# Redesigning a minibinder for cyclic pyranopterin monophosphate synthase

The target was cyclic pyranopterin monophosphate synthase.

Target sequence: MSDTLTHLDDQGRANMVDVSDKAATRREATAQAWVQMRPETLQMIQSNGHPKGDVFAVARIAGIQAAKRTHELIPLCHALLLSSIHVELKACEPDRVQITSTCRLTGQTGVELEALTAASVAALTIYDMCKAVDRAMAIGDIRLLSKQGGRSGHFQWENPQ

Starting binder sequence: GEQFLFENPEGAKLLVDIDEKDVSFHVLDGKKLYSFIHDKKTKELVYRDKEKTITMKDVSNDIEDAVKIVLQFLKENHGISFDFDEVLRKVQ

A model of the two together, with the target as the first chain:
């Protein structure tokens, strides 16, 4: 782990990280988010006939699209051509949805932020589609689960007990 | 499973999600969602929208056949077009 901030210069000004000297390598990142809701809301998501259609499909579309457009949302992020984006949504009864996103590319920078953005936007999409029936839903525990590749090696989040 | 997202010039989005048991196609056009799910065991392709469900039988497990049916259905019934060769090239 670095002990310095990478997006600030020596005078504390924000800068995009210069990656021009880094080798292109295979890179992967997996992120997770959770949406907490009432059990009735989760049941409506799992049933046919929800007023806004298939919630998980729309959230998956939104997450994949967001990963591709992360540089439009996060000002110092490089524009990346992702080779793979996967967004999985799982109903965790009685009252939660788990979102897991995985992004891959061969390139000079990692894809942690793309994975985090995908999970975050999928969660926002669940909120938007369900807010008429459950305005008190909570999005939380947005975190990087793992990353692989580059000279900094790999990272894996360990659930504290 | 593998997931592929396509966008046509009008902004409609097609998600193809391929796994061991089925292939699903979800189309988002504005606020309207259309779904097609092909069950590899039954060889049925089930279309759903807000109003109706249609089951198409005897659809082979060759993904080209499902893609052809889905894209033709979208064009004929909803005026939504995606490039067949582009979609097939990515999902094969």
């Amino acid at each position: 782990m670095s002990d310095t901030l990478t997006h600030l210069d020596d005078q504390g000004r924000a800068n995009m990280v210069d990656v021009s000297d880094k080798a292109a390598t295979r890179r992967e990142a997996t992120a997770q988010a959770w949406v907490q809701m009432r059990p009735e809301t989760l049941q409506m998501i799992q049933s046919n006939g929800h007023p806004k259609g298939d919630v998980f499909a729309v959230a998956r579309i939104a997450g994949i699209q967001a990963a591709k457009r992360t540089h439009e949302l996060i000002p110092l992020c490089h524009a990346l051509l992702l080779s793979s984006i996967h967004v999985e949504l799982k109903a965790c009864e009685p009252d939660r949805v788990q979102i897991t996103s995985t992004c891959r590319l061969t390139g000079q920078t990692g894809v942690e932020l793309e994975a985090l953005t995908a999970a975050s936007v999928a969660a926002l999409t669940i909120y938007d589609m369900c807010k008429a029936v459950d305005r008190a839903m909570a999005i939380g525990d947005i975190r990087l689960l793992s990353k692989q590749g580059g000279r900094s090696g790999h990272f894996q989040w360990e659930n504290p007990q | 499973g593998e997931q592929f997202l396509f966008e046509n010039p009008e902004g409609a989005k097609l998600l193809v999600d391929i796994d061991e048991k089925d292939v699903s196609f979800h189309v988002l056009d504005g606020k309207k969602l259309y779904s097609f799910i092909h069950d590899k065991k039954t060889k049925e392709l089930v279309y759903r929208d807000k109003e109706k469900t249609i089951t198409m039988k005897d659809v082979s497990n060759d993904i080209e056949d499902a893609v052809k049916i889905v894209l033709q259905f979208l064009k004929e019934n909803h005026g939504i077009s995606f490039d067949f060769d582009e979609v097939l090239r990515k999902v094969q």

All structures, and the effect of every substitution, were predicted by computer rather than measured.

## 1. D17E

With the starting design as the baseline, D17E raised predicted affinity. On the binder's second strand, D17 already formed a salt bridge with target R60. Glutamate kept the bridge and also rested against the arginine, plausibly thanks to its extra methylene group. Elsewhere, binder Q3 and L15 let go of R60, Q3 reached target I64, and binder L5 gained a backbone hydrogen bond to target K68. This design became the baseline.

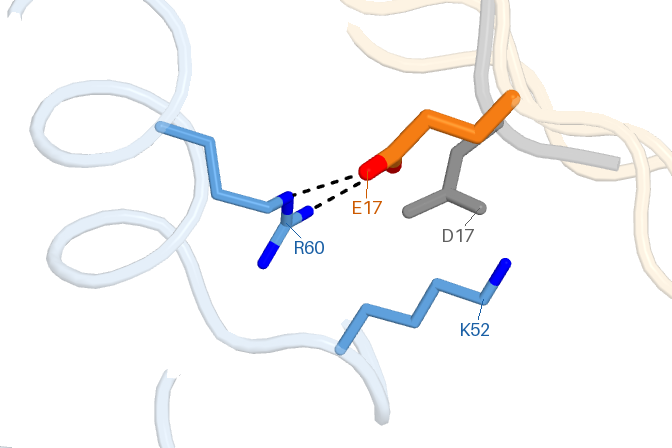
D17E beside target K52 and R60, with the old side chain in gray, the new one in orange and target residues in blue. Each close-up shows one of several predicted models, with close polar atoms joined by dashes; the text counts only contacts that most of the models share.

## 2. S24A

Set against the baseline, the S24A variant was predicted to be a roughly equivalent binder. This third-strand serine touched target K52 and hydrogen-bonded to it. Alanine kept the contact without the bond, suggesting that the hydroxyl contributed little. The substitution was not kept.

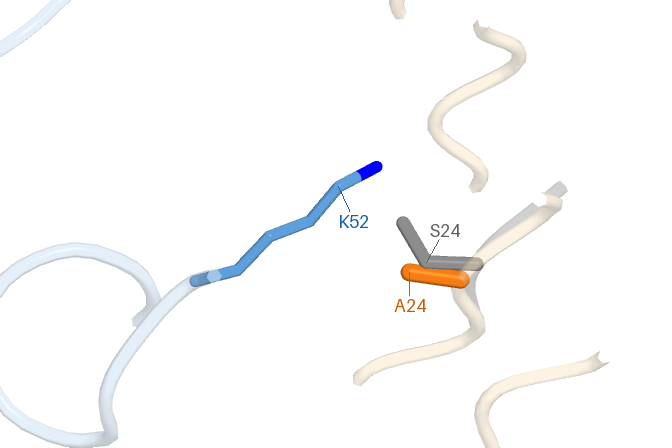
S24A beside target K52.

## 3. S35L

S35L produced looser predicted binding than the baseline. Serine, on the fourth strand, only grazed target D54, whereas leucine leaned on target H50. Binder Q3 and L15 returned to target R60, and Q3 gained a hydrogen bond to target H86, but binder E17 lost its close fit against R60. The added bulk may have shifted the binder unfavorably, and S35 stayed.

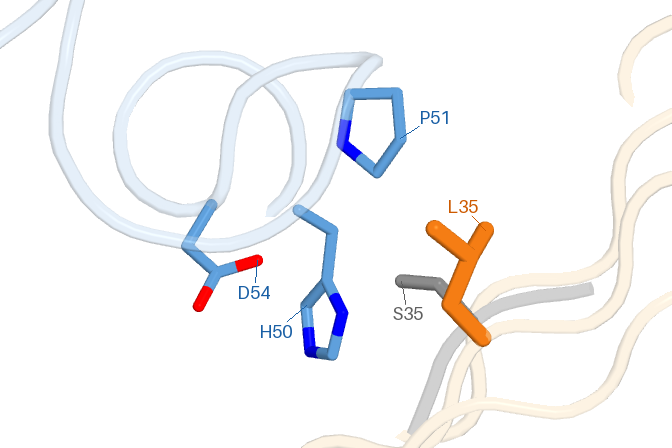
S35L with target H50, P51 and D54.

## 4. R48P

With R48P in place, the target was predicted to be engaged about as well as by the baseline. The fifth-strand arginine lay against target G49 and H50, while proline merely brushed H50. Those contacts seemed dispensable, and the baseline was unchanged.

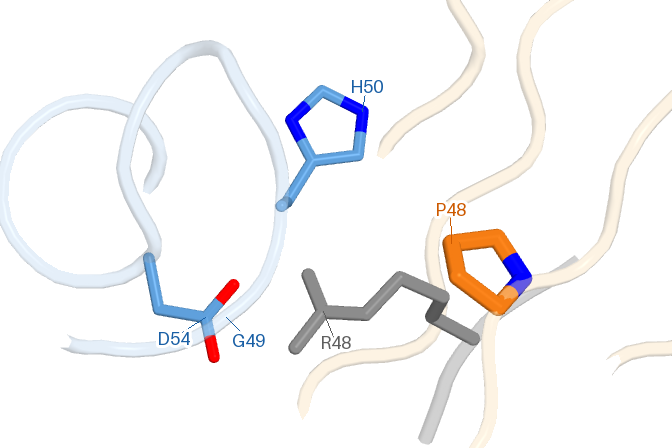
R48P near target G49, H50 and D54.

## 5. L28I

Of the baseline and the L28I variant, the better predicted binder was the baseline, by a wide margin. L28, on the third strand, sat against target I61. Isoleucine kept that contact and added target V58, while binder L15 regained target R60, so the contacts do not explain the drop. Isoleucine branches closer to the backbone, which may fit poorly against this helix. Leucine was retained.

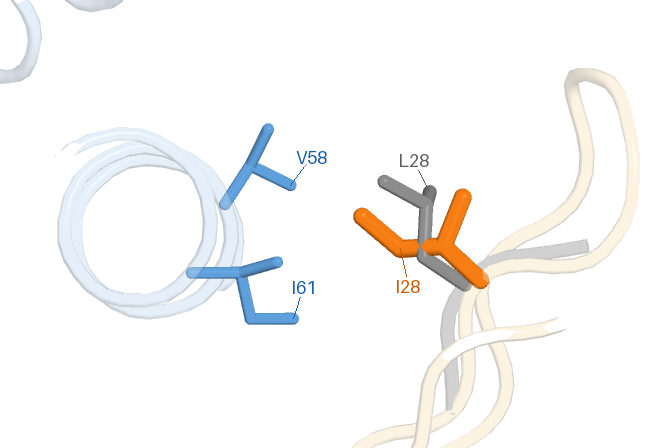
L28I with target V58 and I61.

## 6. V46I

V46I kept predicted affinity near baseline. The fifth-strand valine only skimmed target H50, and isoleucine made no lasting contact. With so little interaction here, an extra carbon apparently made no real difference, and it was not adopted.

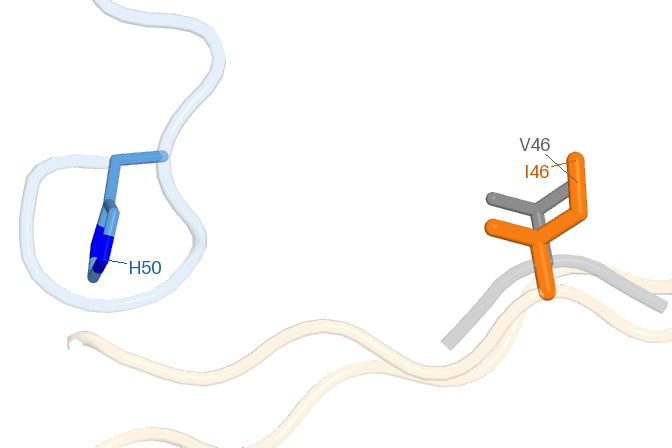
V46I near target H50.

## 7. E17M+D19N

The E17M+D19N variant was a weaker predicted binder than the baseline. Methionine still lay against target R60 but could not form the salt bridge. In a nearby binder loop, asparagine gave up the bridge from D19 to target K52. Binder Q3 gained a hydrogen bond to target H86, and binder L15 touched R60. Removing negative charge opposite these basic residues probably hurt, although neither substitution can be blamed individually. Both acids stayed.

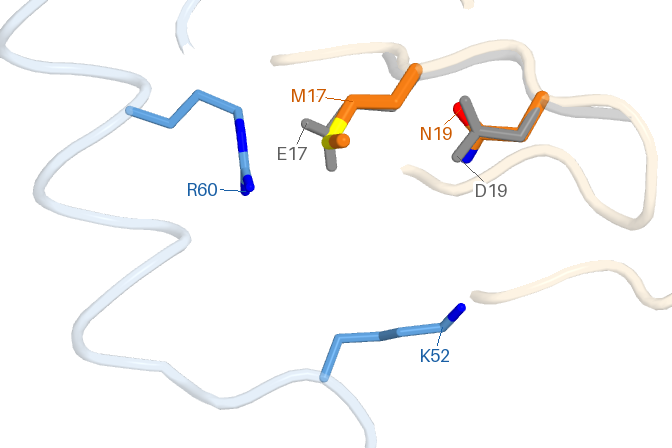
E17M+D19N with target K52 and R60.

## 8. G1A

Compared with the baseline, G1A produced essentially equivalent computed binding. The binder's first residue made a backbone hydrogen bond to target H86 either way, and such a bond needs no particular side chain. Glycine remained.

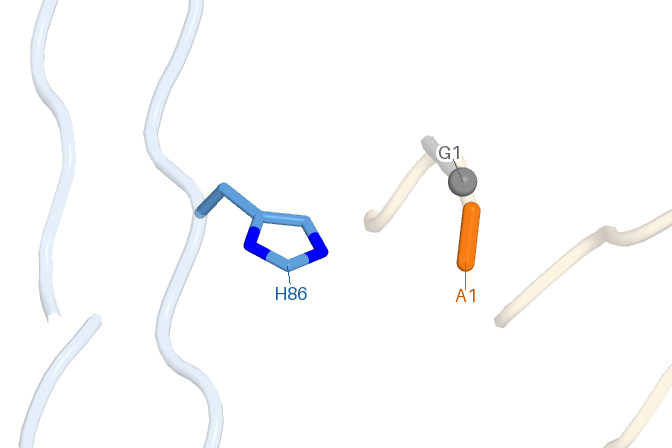
G1A beside target H86.

## 9. S24A+R48K

With S24A+R48K in place, the binder was expected to engage the target about as well as the baseline did. Position 24 lost its hold on target K52, and position 48 no longer met target G49 and H50. As in the earlier designs at these positions, the contacts appeared to count for little. Neither substitution was carried forward.

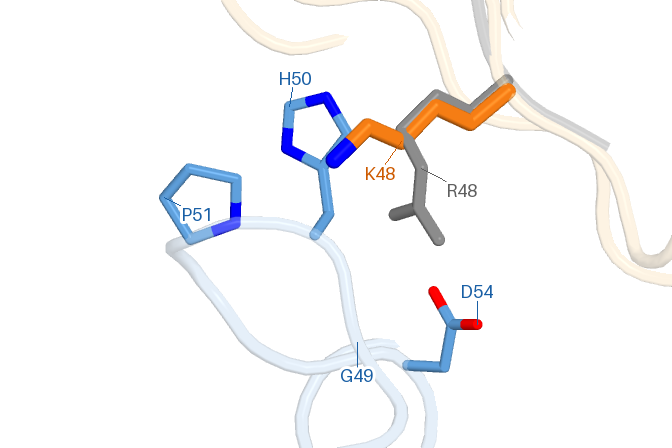
R48K with target G49, H50, P51 and D54.

## 10. K13H

Between the baseline and the K13H variant, the prediction favored the baseline. Lysine, on the second strand, stretched along target I61 and Q65. Histidine still touched I61 but met Q65 through a hydrogen bond instead. A long, flexible chain may follow this helix better than a short, rigid ring, and K13 stayed.

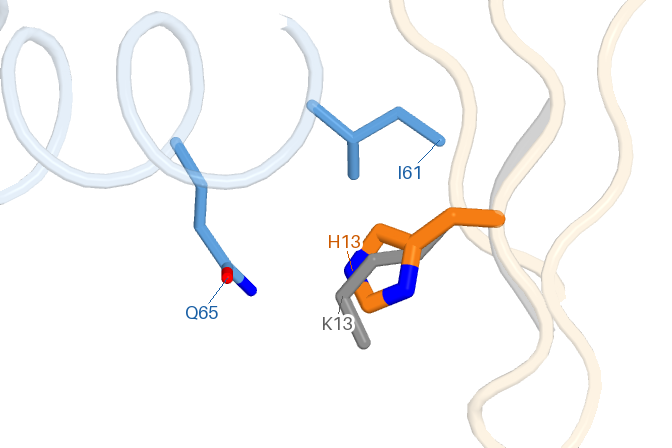
K13H with target I61 and Q65.

## 11. H26F+K32E

H26F+K32E raised predicted affinity above the baseline. On the third strand, both histidine and phenylalanine rested on target A57, whose methyl group may prefer the less polar ring. Binder position 32, on the fourth strand, had no persistent target contact before or after, though reversing its charge could act at a distance. The contacts do not reveal which substitution mattered, and both entered the new baseline alongside D17E.

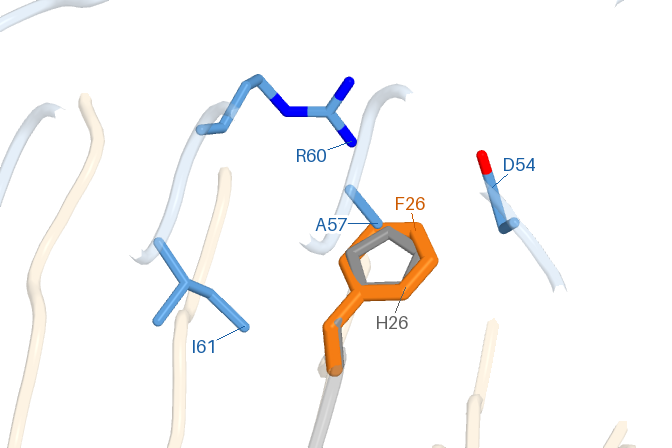
H26F with target D54, A57, R60 and I61.

## 12. L15Y

Set against the new baseline, the L15Y variant was a far weaker predicted binder. Leucine, on the second strand, touched target I61, while tyrosine spread across target R60, I61 and I64. Binder E17 stopped nestling against R60, and binder Q3 left I64 while gaining interactions with target H86 and V87. The large ring may have crowded its neighbors out of better positions. L15 was retained.

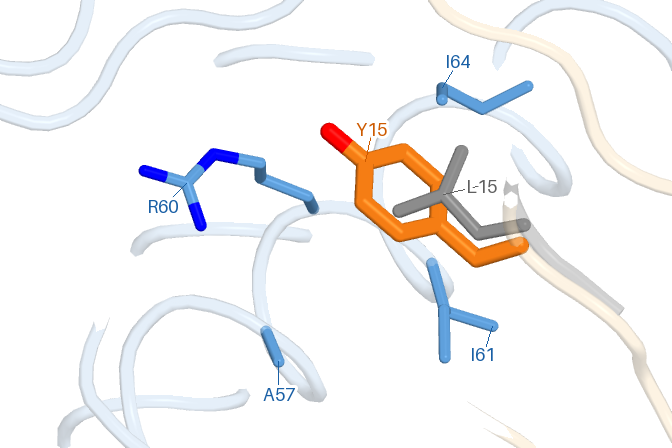
L15Y with target A57, R60, I61 and I64.

## 13. Q3N+L28A

Q3N+L28A produced much looser modelled binding than the baseline. On the first strand, Q3 lay against target I64 and H86 and hydrogen-bonded to the backbone of target V87. The shorter asparagine lost these interactions and bonded to the backbone of target I85 instead. Alanine at binder position 28 hardly reached target I61.

Binder S35 and R48 gained interactions with target H50 and G49, respectively, evidently without compensating. Either shortened side chain could have caused the drop, and neither was kept.

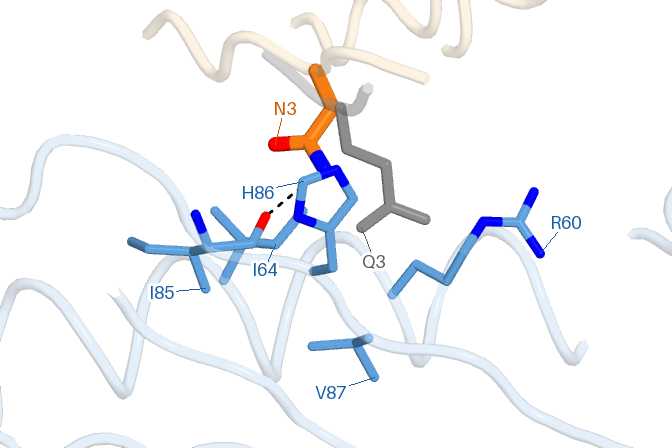
Q3N with target R60, I64, I85, H86 and V87.

## 14. E7A+L28I

With E7A+L28I in place, predicted engagement of the target was far worse than for the baseline. Alanine removed the first strand's salt bridge to target R69, isoleucine again touched target V58 and I61, and binder K13 slipped off target Q65. L28I alone had already caused a large drop, so this design could not establish the salt bridge's value. The baseline stood.

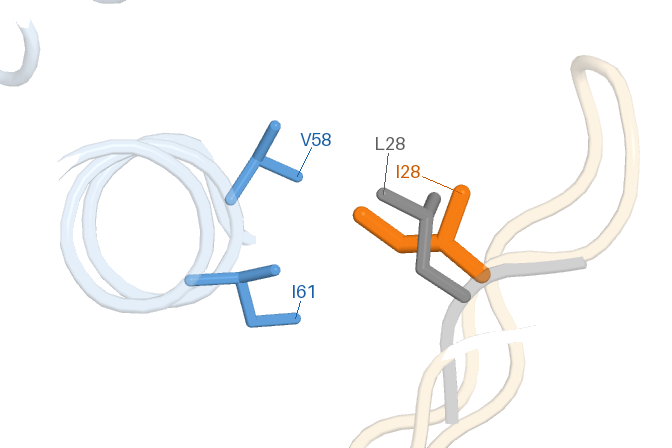
L28I beside target V58 and I61.

## 15. Q3P

Of the baseline and the Q3P variant, the baseline was by far the better predicted binder. Proline touched target I64 and H86, as glutamine had, and added I85, but the hydrogen bond to the target's V87 backbone disappeared. Proline has no hydrogen bond donor and can distort a strand, and either property could account for the result. Glutamine stayed.

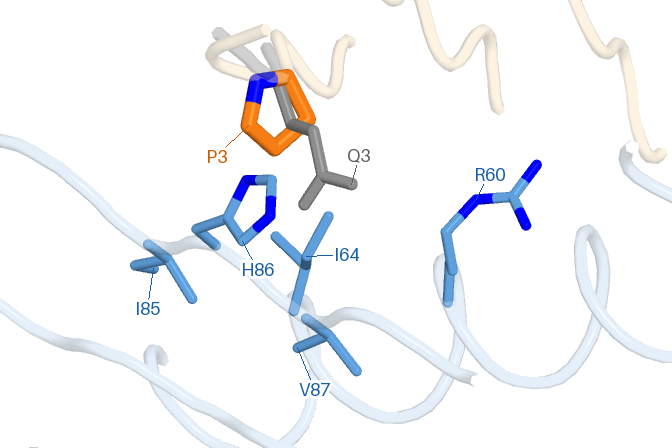
Q3P with target R60, I64, I85, H86 and V87.

## 16. L5A+F26Y

L5A+F26Y lowered predicted affinity relative to the baseline. L5, on the first strand, sat among target I61, I64 and Q65 and made a backbone hydrogen bond to target K68. Alanine only brushed I64 and K68. Tyrosine at binder position 26 preserved the contact with target A57. Losing leucine's hydrophobic bulk seemed the likelier cause, though the new hydroxyl was not tested separately. Neither substitution was adopted.

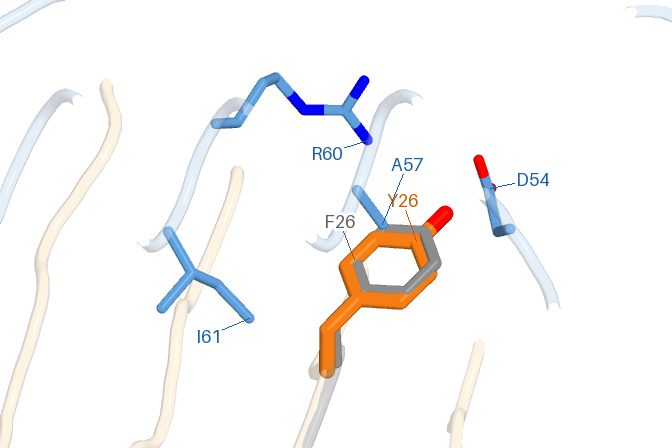
F26Y with target D54, A57, R60 and I61.

## 17. G1E

The G1E variant was predicted to bind about as well as the baseline. Glutamate at the binder's N-terminus lost the backbone hydrogen bond to target H86 and made only glancing contact, suggesting that this bond was not essential. Glycine was kept.

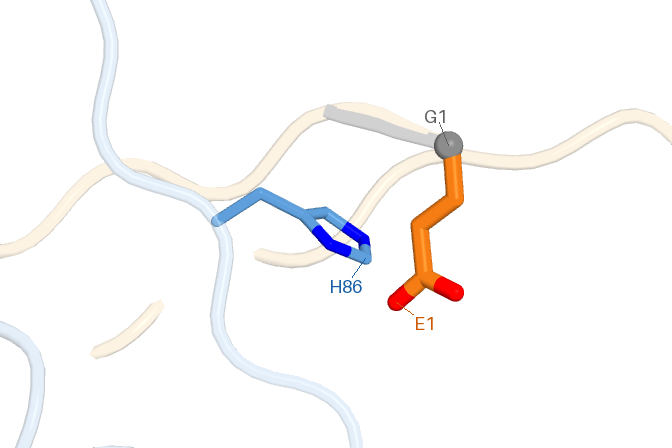
G1E near target H86.

## The final design and what the target wants

The best design combined D17E+H26F+K32E. Its predicted binding was far better than that of the starting design, and its interface was modelled with confidence.

Final binder sequence: GEQFLFENPEGAKLLVEIDEKDVSFFVLDGKELYSFIHDKKTKELVYRDKEKTITMKDVSNDIEDAVKIVLQFLKENHGISFDFDEVLRKVQ

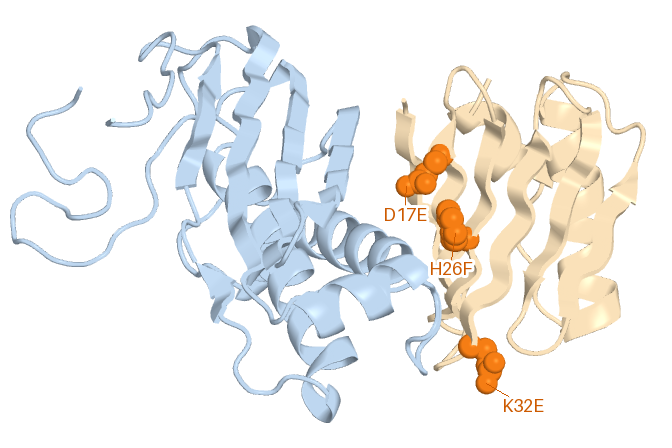
The final complex, with the target in pale blue, the binder in pale orange and the side chains that differ from the start as orange spheres.

The predictions favor binder strands that lay well-fitted hydrophobic side chains against the target helix around A57, I61 and I64. That means leucines at binder positions 5, 15 and 28, with a flexible lysine at 13. Phenylalanine at 26 is favored together with glutamate at 32, although their contributions were not separated.

Polar residues complete the interface. The predictions favor glutamine at binder position 3, reaching the backbone of target V87, and glutamate at 17, pairing with target R60. Binder E7 and D19 offered salt bridges to target R69 and K52 but were never changed alone, and binder L33, against target D54 and V58, was never varied. Positions 1, 24, 46 and 48 tolerated the substitutions tried.

The predictions argue against proline at binder position 3, histidine at 13, and neutralizing 17 and 19 together. Designs that included alanine at 5 or 28 also fared poorly. Extra contact is no guide by itself: tyrosine at 15, isoleucine at 28 and leucine at 35 each touched more of the target, yet each lowered predicted affinity.